Sequence edits to a minibinder against Streptomyces ketosteroid isomerase

Target, ketosteroid isomerase: MLDEQKRKEIVAEYFRKVNEGDVDAILTHFTEDARIEDPVGREPRVGRAAQREYFHSNIAAEVTVAPGHASVGQDGKQVAVPVAATMTNILDPNRTRTNINAVDVFTINADGLIEDMRVFWGMSDIGV

Starting binder: MAYTRDELKFALRMLMALAPDNPEVLEVYDRFHDDDDDDDEEVDALLVRLAHRQWERFLRRRR

Predicted complex (target, then binder):
């Protein structure tokens, strides 16, 4: 049974691994069939191959993340975190650094693994 | 190629978030994931042009 503080610690460790850029290390946080929906509203990525593709594409854009205060759900599983993500914006011909203000919501199972991650952001959340 | 495949995958995710109902974006999304392959340098070039166009449009809206 995972308490609230342990769930927050798991999420904090995930963000540290994201910033270290080691995809294999990042994937140790996820179940093999975990679902990633980023942004929410688009087709989710499910399974280890899709997870690797997602994180490799983030690394190609030099994504780094600055998480804010993590808040827990009262369902014993979910954690929501505001995140400032910075990336090289390859949609911009000048490849400037761009910020997206997102909220990440994680569902963590009893073994401490992420089984679902939803990343909320849209056009109004891009800060350039 | 000016862009790596992983960069193009990231660009497509941004495009789908910026212009999810744009028919050209939807067409490029489908063609990019088509295993028929042969790399379609044409599809990659379309993706890049759409990305630059949609980014410029986004910037104009913020003026």
């Amino acid at each position: 049974m995972l308490d609230e503080q342990k769930r927050k610690e798991i999420v904090a460790e995930y963000f540290r691994k994201v910033n270290e850029g080691d995809v294999d290390a990042i994937l140790t946080h996820f179940t093999e069939d975990a679902r990633i929906e980023d942004p929410v509203g688009r087709e989710p990525r499910v399974g280890r191959a899709a997870q690797r593709e997602y994180f490799h594409s983030n690394i190609a854009a030099e994504v780094t993340v600055a998480p804010g205060h993590a808040s827990v759900g009262q369902d014993g599983k979910q954690v929501a975190v505001p995140v400032a993500a910075t990336m090289t914006n390859i949609l911009d011909p000048n490849r400037t650094r761009t910020n997206i203000n997102a909220v990440d919501v994680f569902t963590i199972n009893a073994d401490g693994l992420i089984e679902d991650m939803r990343v909320f952001w849209g056009m109004s959340d891009i800060g350039v | 190629m000016a862009y790596t495949r992983d960069e193009l995958k990231f660009a497509l995710r941004m495009l789908m978030a910026l212009a999810p109902d744009n028919p050209e974006v939807l067409e490029v999304y489908d063609r990019f994931h088509d295993d028929d392959d042969d790399d379609d340098e044409e599809v990659d070039a379309l993706l890049v042009r759409l990305a630059h166009r949609q980014w410029e449009r986004f910037l104009r809206r913020r003026r």

All structures were computer models of the binder on its target, and all binding outcomes were predicted from them rather than measured.

(1) Applied to the starting binder, F10V/F58L was predicted to be about neutral for binding. In helix 1, V10 kept target S57, A61 and I90 and added A60, but no longer reached N58, V63 or M87. In helix 3, L58 kept target M123 and lost I126. Binder K9 lost its salt bridge to target E53, while the binder's N-terminus gained hydrogen bonds to target R95 and the I90 backbone, which may have offset the losses. The starting design remained the baseline.

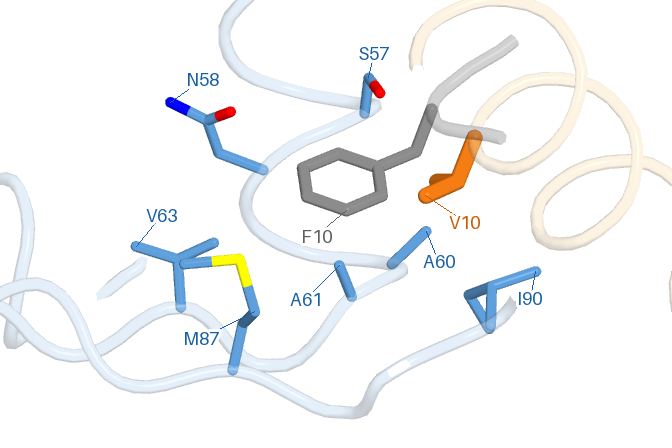
F10V among target S57, N58, A60, A61, V63, M87 and I90, with the old side chain gray, the new one orange and target residues blue. Each close-up shows one of several predicted models, with close polar atoms joined by dashes; the discussion ignores those that don't recur across predictions.

(2) The predicted affinity of the K9R/R62V variant came out ahead of the baseline. In helix 1, R9 lay against target E53, though without the lysine's salt bridge in this model. At the end of helix 3, V62 exchanged a hydrogen bond to the target I126 backbone for contact with target V128, a plausible match of nonpolar side chains. Either edit could have contributed, and both were carried forward.

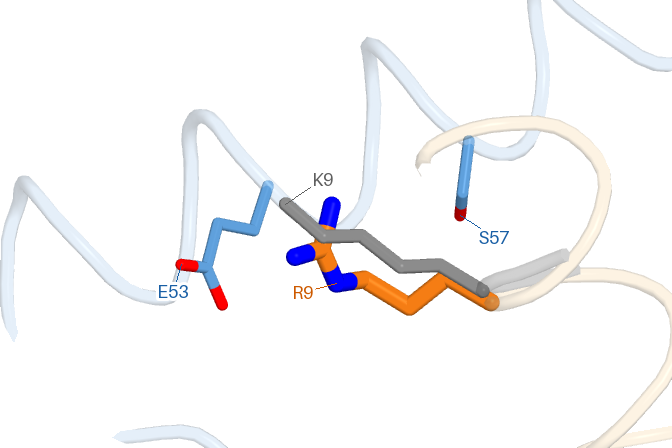
K9R beside target E53 and S57.

(3) Modeling suggested that M14V/D40T left affinity higher than before. In helix 1, M14 had touched target L91, I100 and W121, whereas V14 touched only L91. Binder Y3 and A11 gained contacts with target I90 and L91, respectively, although binder F10 lost I90. The shorter valine may have let the helix settle against this target loop. Position 40 in helix 3 had no lasting target contact in either form, but its contribution could not be separated. Both edits entered the baseline.

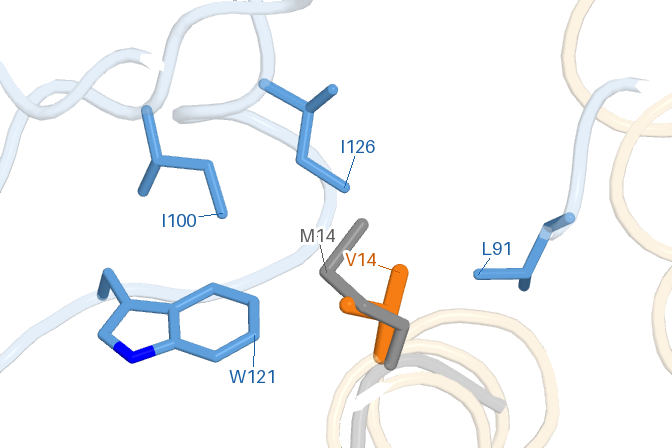
M14V with target L91, I100, W121 and I126.

(4) The computed outcome of V14M/D44V was a large loss of binding. The restored methionine touched target W121 instead of L91, and neighboring binder residues R9, F10 and A11 lost contacts with target S57, N58 and I90, respectively. Position 44 in helix 3 stayed off the interface. Helix 1 appeared less well seated, but this pair alone could not show which edit was responsible. Neither was kept.

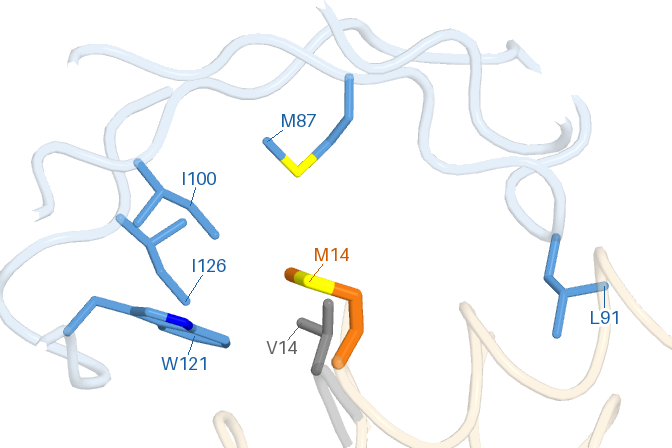
V14M with target M87, L91, I100, W121 and I126.

(5) Carrying E7F/L18F, the binder formed a modeled interaction far weaker than that of the baseline. Both helix 1 positions gained neighbors: F7 spread over target A60, A61, T88, I90 and R95, and F18 added target L91 and I126 to M123. However, the salt bridge from E7 to target R95 disappeared, as did the contacts of binder A11 with target L91 and binder R13 with target W121. The added nonpolar surface may not have repaid the lost charge pair and disturbed packing. The baseline stood.

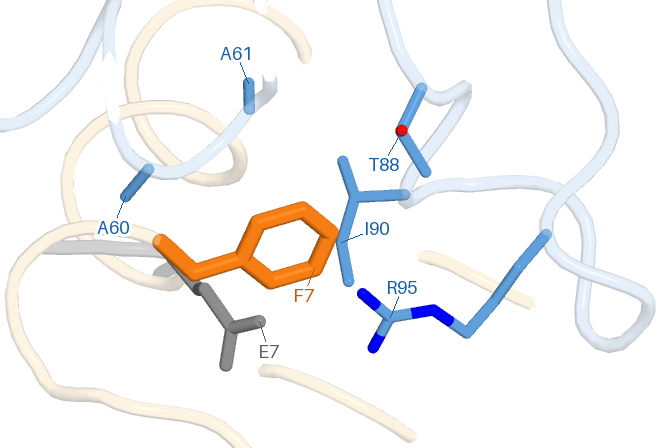
E7F with target A60, A61, T88, I90 and R95.

(6) The sequence containing F10L was predicted to bind far more loosely. From helix 1, the phenylalanine had reached target S57, N58, A61, V63 and M87, while leucine retained only S57 and A61. Hydrophobicity alone thus seemed insufficient, probably because leucine lacked the ring's reach and flat face. Valine had also lost reach in variant 1, but alongside a second edit and new N-terminal contacts that were absent here. F10 was retained.

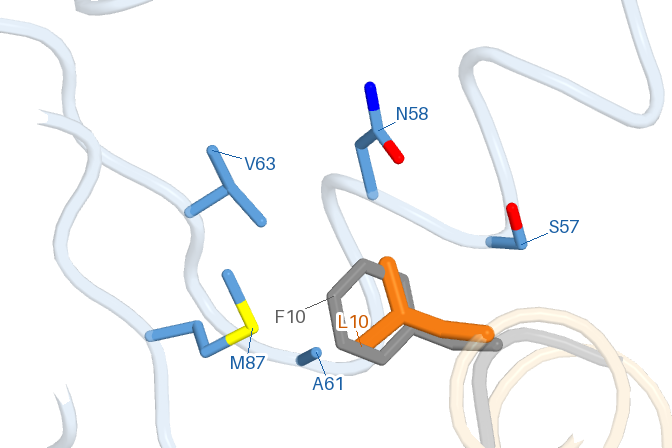
F10L with target S57, N58, A61, V63 and M87.

(7) E56A was predicted to be essentially neutral for binding the target. Neither side chain at this helix 3 position made a persistent target contact, which probably explained why the charge was dispensable. Binder Y3 lost contact with target I90 at no evident cost. The edit was not adopted.

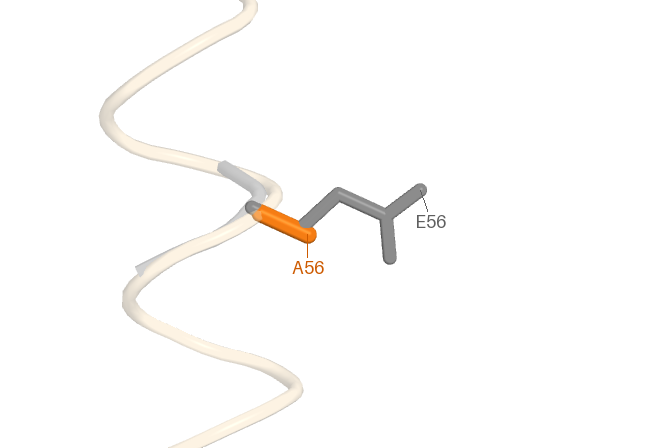
E56A, with no target residue close enough to be drawn.

(8) Set against the baseline, the computed affinity of the A19E variant came out behind. Position 19, in the loop after helix 1, did not engage the target as either residue. Binder R13, however, lost its salt bridge to target D38 and its contact with P39, and came to rest against the like-charged target R45. This indirect change may have outweighed a new backbone hydrogen bond from binder M16 to target R42. A19 was kept.

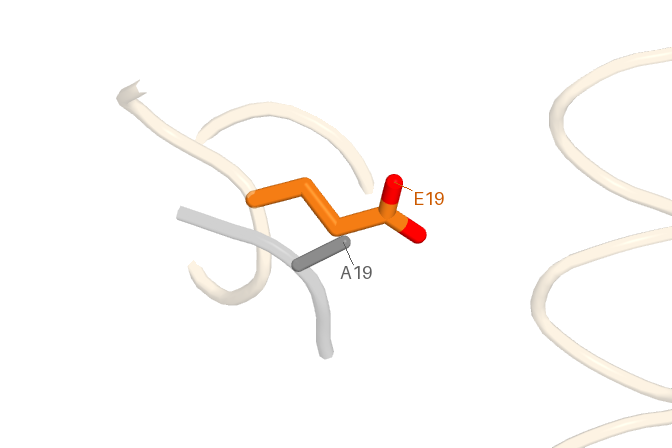
A19E, with no target residue within drawing distance.

(9) Modeling suggested that D36G left affinity about where it was. This binder loop position had no stable contact with the target before or after, and the interface was otherwise unchanged. The loop apparently tolerated both the lost charge and the flexibility of glycine. The baseline was unaltered.

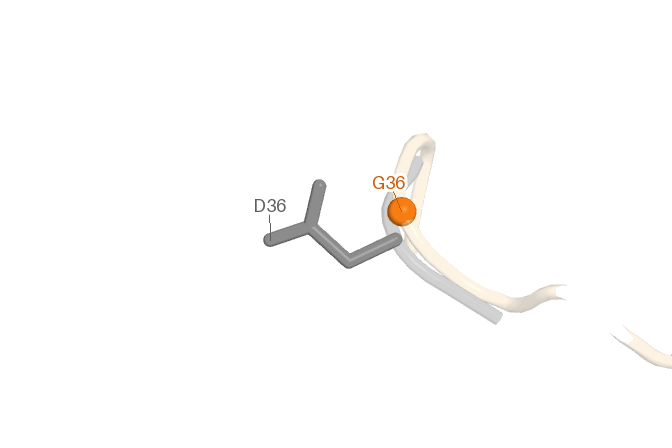
D36G, with no target residue near enough to appear.

(10) The predicted outcome of A51M/H52N was a loss of binding. In helix 3, M51 touched target L91 as alanine had, gaining no new partner. H52 had rested on target L91 and P93, whereas N52 only grazed L91. Binder E7 also lost its salt bridge to target R95, and binder A11 lost target I90. Removal of the histidine ring, crowding by methionine, or both could have loosened the hold on this target loop. Both edits were dropped.

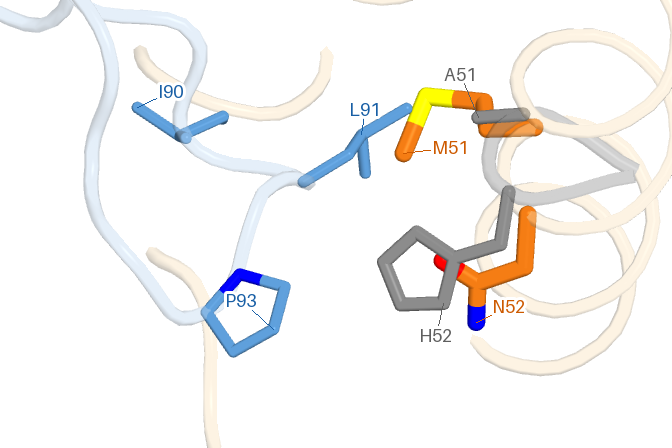
A51M/H52N with target I90, L91 and P93.

(11) With R9K, the binder's predicted interaction with the target was weaker than the baseline's. In the current baseline model, R9 in helix 1 lay against target E53 and S57 and formed a salt bridge with E53. Lysine made only marginal contact with either. Because the charge was conserved, arginine's longer reach and broader guanidinium group probably mattered, which suggested that K9R had contributed in variant 2. R9 stayed.

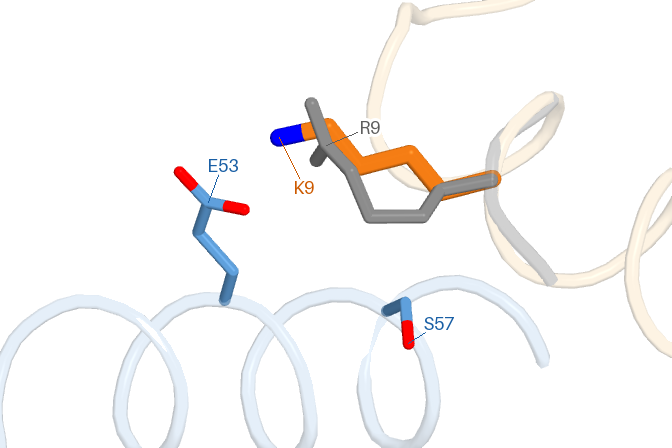
R9K beside target E53 and S57.

(12) The sequence containing R9N/V14L bound more loosely in the prediction. The short, neutral N9 kept target S57 but lost E53 and the salt bridge. Further along helix 1, L14 added target W121 to L91, while binder A11 lost its own contact with target L91. The result was consistent with a preference for arginine at position 9, although a cost from the bulkier leucine could not be excluded. Neither edit was carried forward.

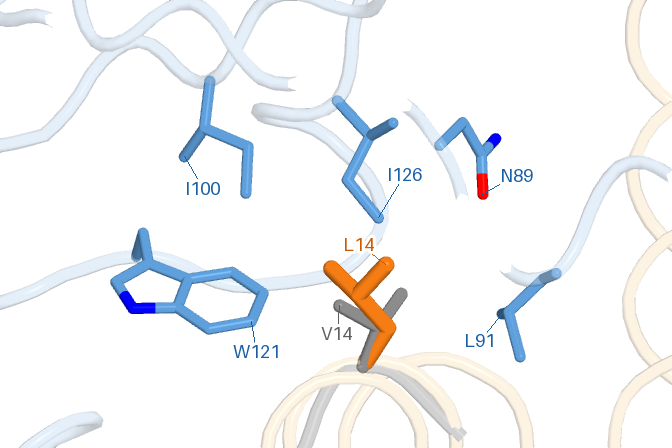
V14L with target N89, L91, I100, W121 and I126.

(13) Applied alone, D44V was predicted to be strongly detrimental to binding. Direct contacts did not explain this, since position 44 in helix 3 held none with the target. Elsewhere, binder E7 lost its salt bridge to target R95, and binder A11 and R13 lost packing against target I90 and D38, respectively. A β-branched valine may have disturbed the helix or its placement in the fold. This edit could account for the loss in variant 4, leaving the effect of V14M uncertain. D44 was retained.

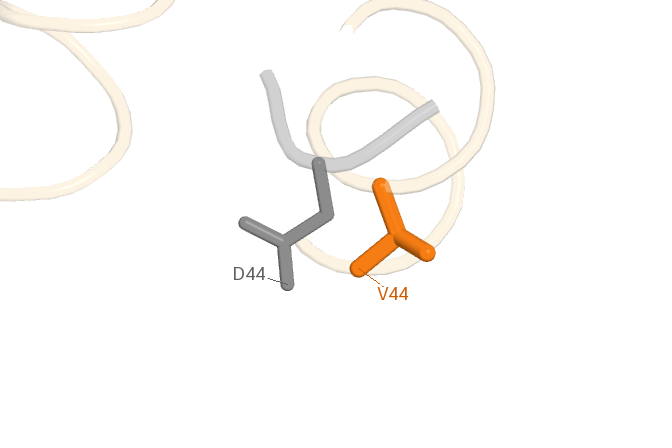
D44V, with no target residue close enough to be shown.

(14) The modeled affinity of the Y3F/F10S variant fell far behind the baseline. Near the N-terminus, F3 kept target I90 and added L91. The small, polar S10 touched only target S57, giving up N58, A61, V63 and M87, and the salt bridge from binder E7 to target R95 was also lost. Given variant 6, removal of the F10 ring was the likelier cause, though Y3F was not tested alone. The pair was discarded.

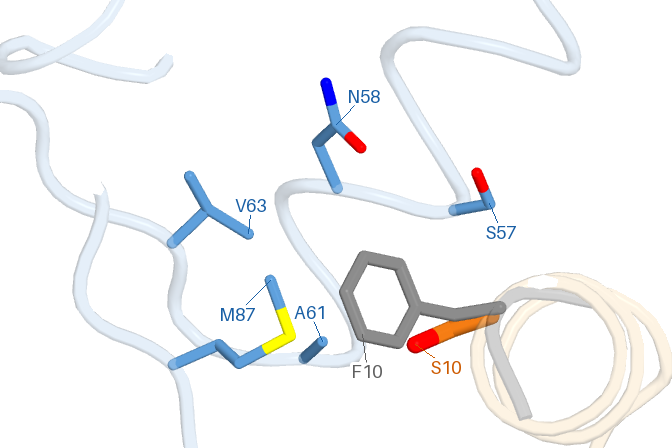
F10S with target S57, N58, A61, V63 and M87.

(15) The model suggested that D6Y left affinity roughly unchanged. Early in helix 1, aspartate had touched only target H56, and tyrosine extended this to E53 and S57. Binder M16 also gained a backbone hydrogen bond to target R42. The extra contacts brought no clear benefit, perhaps because covering this polar patch offered little hydrophobic gain. The baseline kept D6.

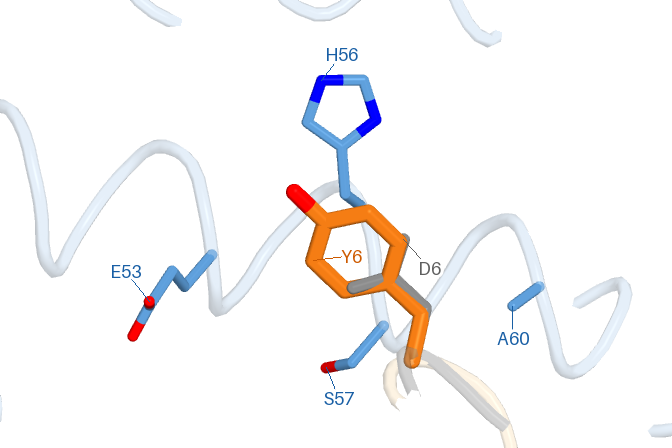
D6Y with target E53, H56, S57 and A60.

(16) The computed outcome of V48M was a gain in binding. Valine in helix 3 had made no sustained target contact, whereas the longer, flexible methionine reached target I90. Binder H52 gained a hydrogen bond to the target I90 backbone, and binder V14 gained contact with target M87. A closer fit around this nonpolar stretch probably outweighed the lost contacts of binder E7 with target A60 and binder R9 with target S57. The edit was kept.

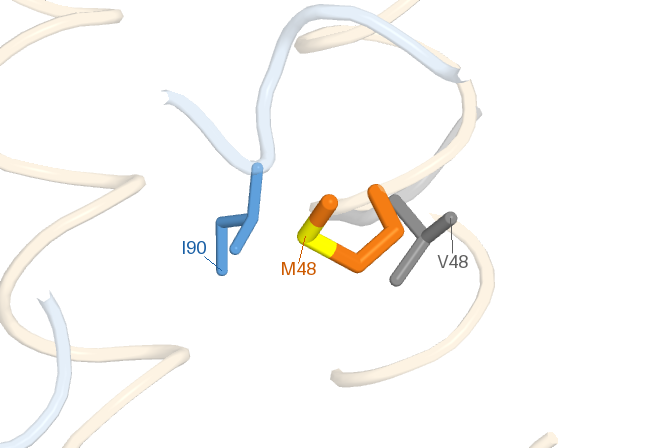
V48M beside target I90.

The best design overall was variant 16, which carried K9R/M14V/D40T/V48M/R62V. It was predicted to bind far better than the starting design, and its interface was modeled with confidence.

Final binder: MAYTRDELRFALRVLMALAPDNPEVLEVYDRFHDDDDDDTEEVDALLMRLAHRQWERFLRRVR

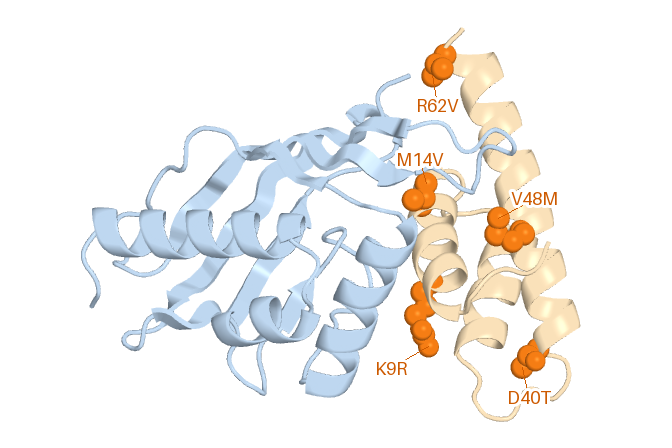
The whole final complex, with the target pale blue, the binder pale orange and the side chains that differ from the start as orange spheres.

On binder helix 1, the predictions favored phenylalanine at position 10, reaching target N58, V63 and M87, and arginine at position 9, pairing with target E53. They were also consistent with an acidic residue at position 7 opposite target R95 and a compact nonpolar residue at position 14 against target M87 and L91, although these positions were only edited in pairs. Binder R13, which was never varied, formed a salt bridge with target D38 and hydrogen bonds with target S57 and N58.

On helix 3, the predictions favored a long nonpolar side chain at position 48 to reach target I90. Binder A51 and H52 covered target L91 and were better left in place than replaced together. Binder W55, F58, L59 and V62 extended a largely nonpolar surface over target L91, M123, I126 and V128, though their individual contributions were not isolated.

The predictions argued against shrinking F10, shortening R9 or introducing aromatic rings at positions 7 and 18 together, and additional contacts did not reliably improve modeled binding. They also disfavored A19E and D44V, which lay off the interface yet were accompanied by the loss of salt bridges to the target.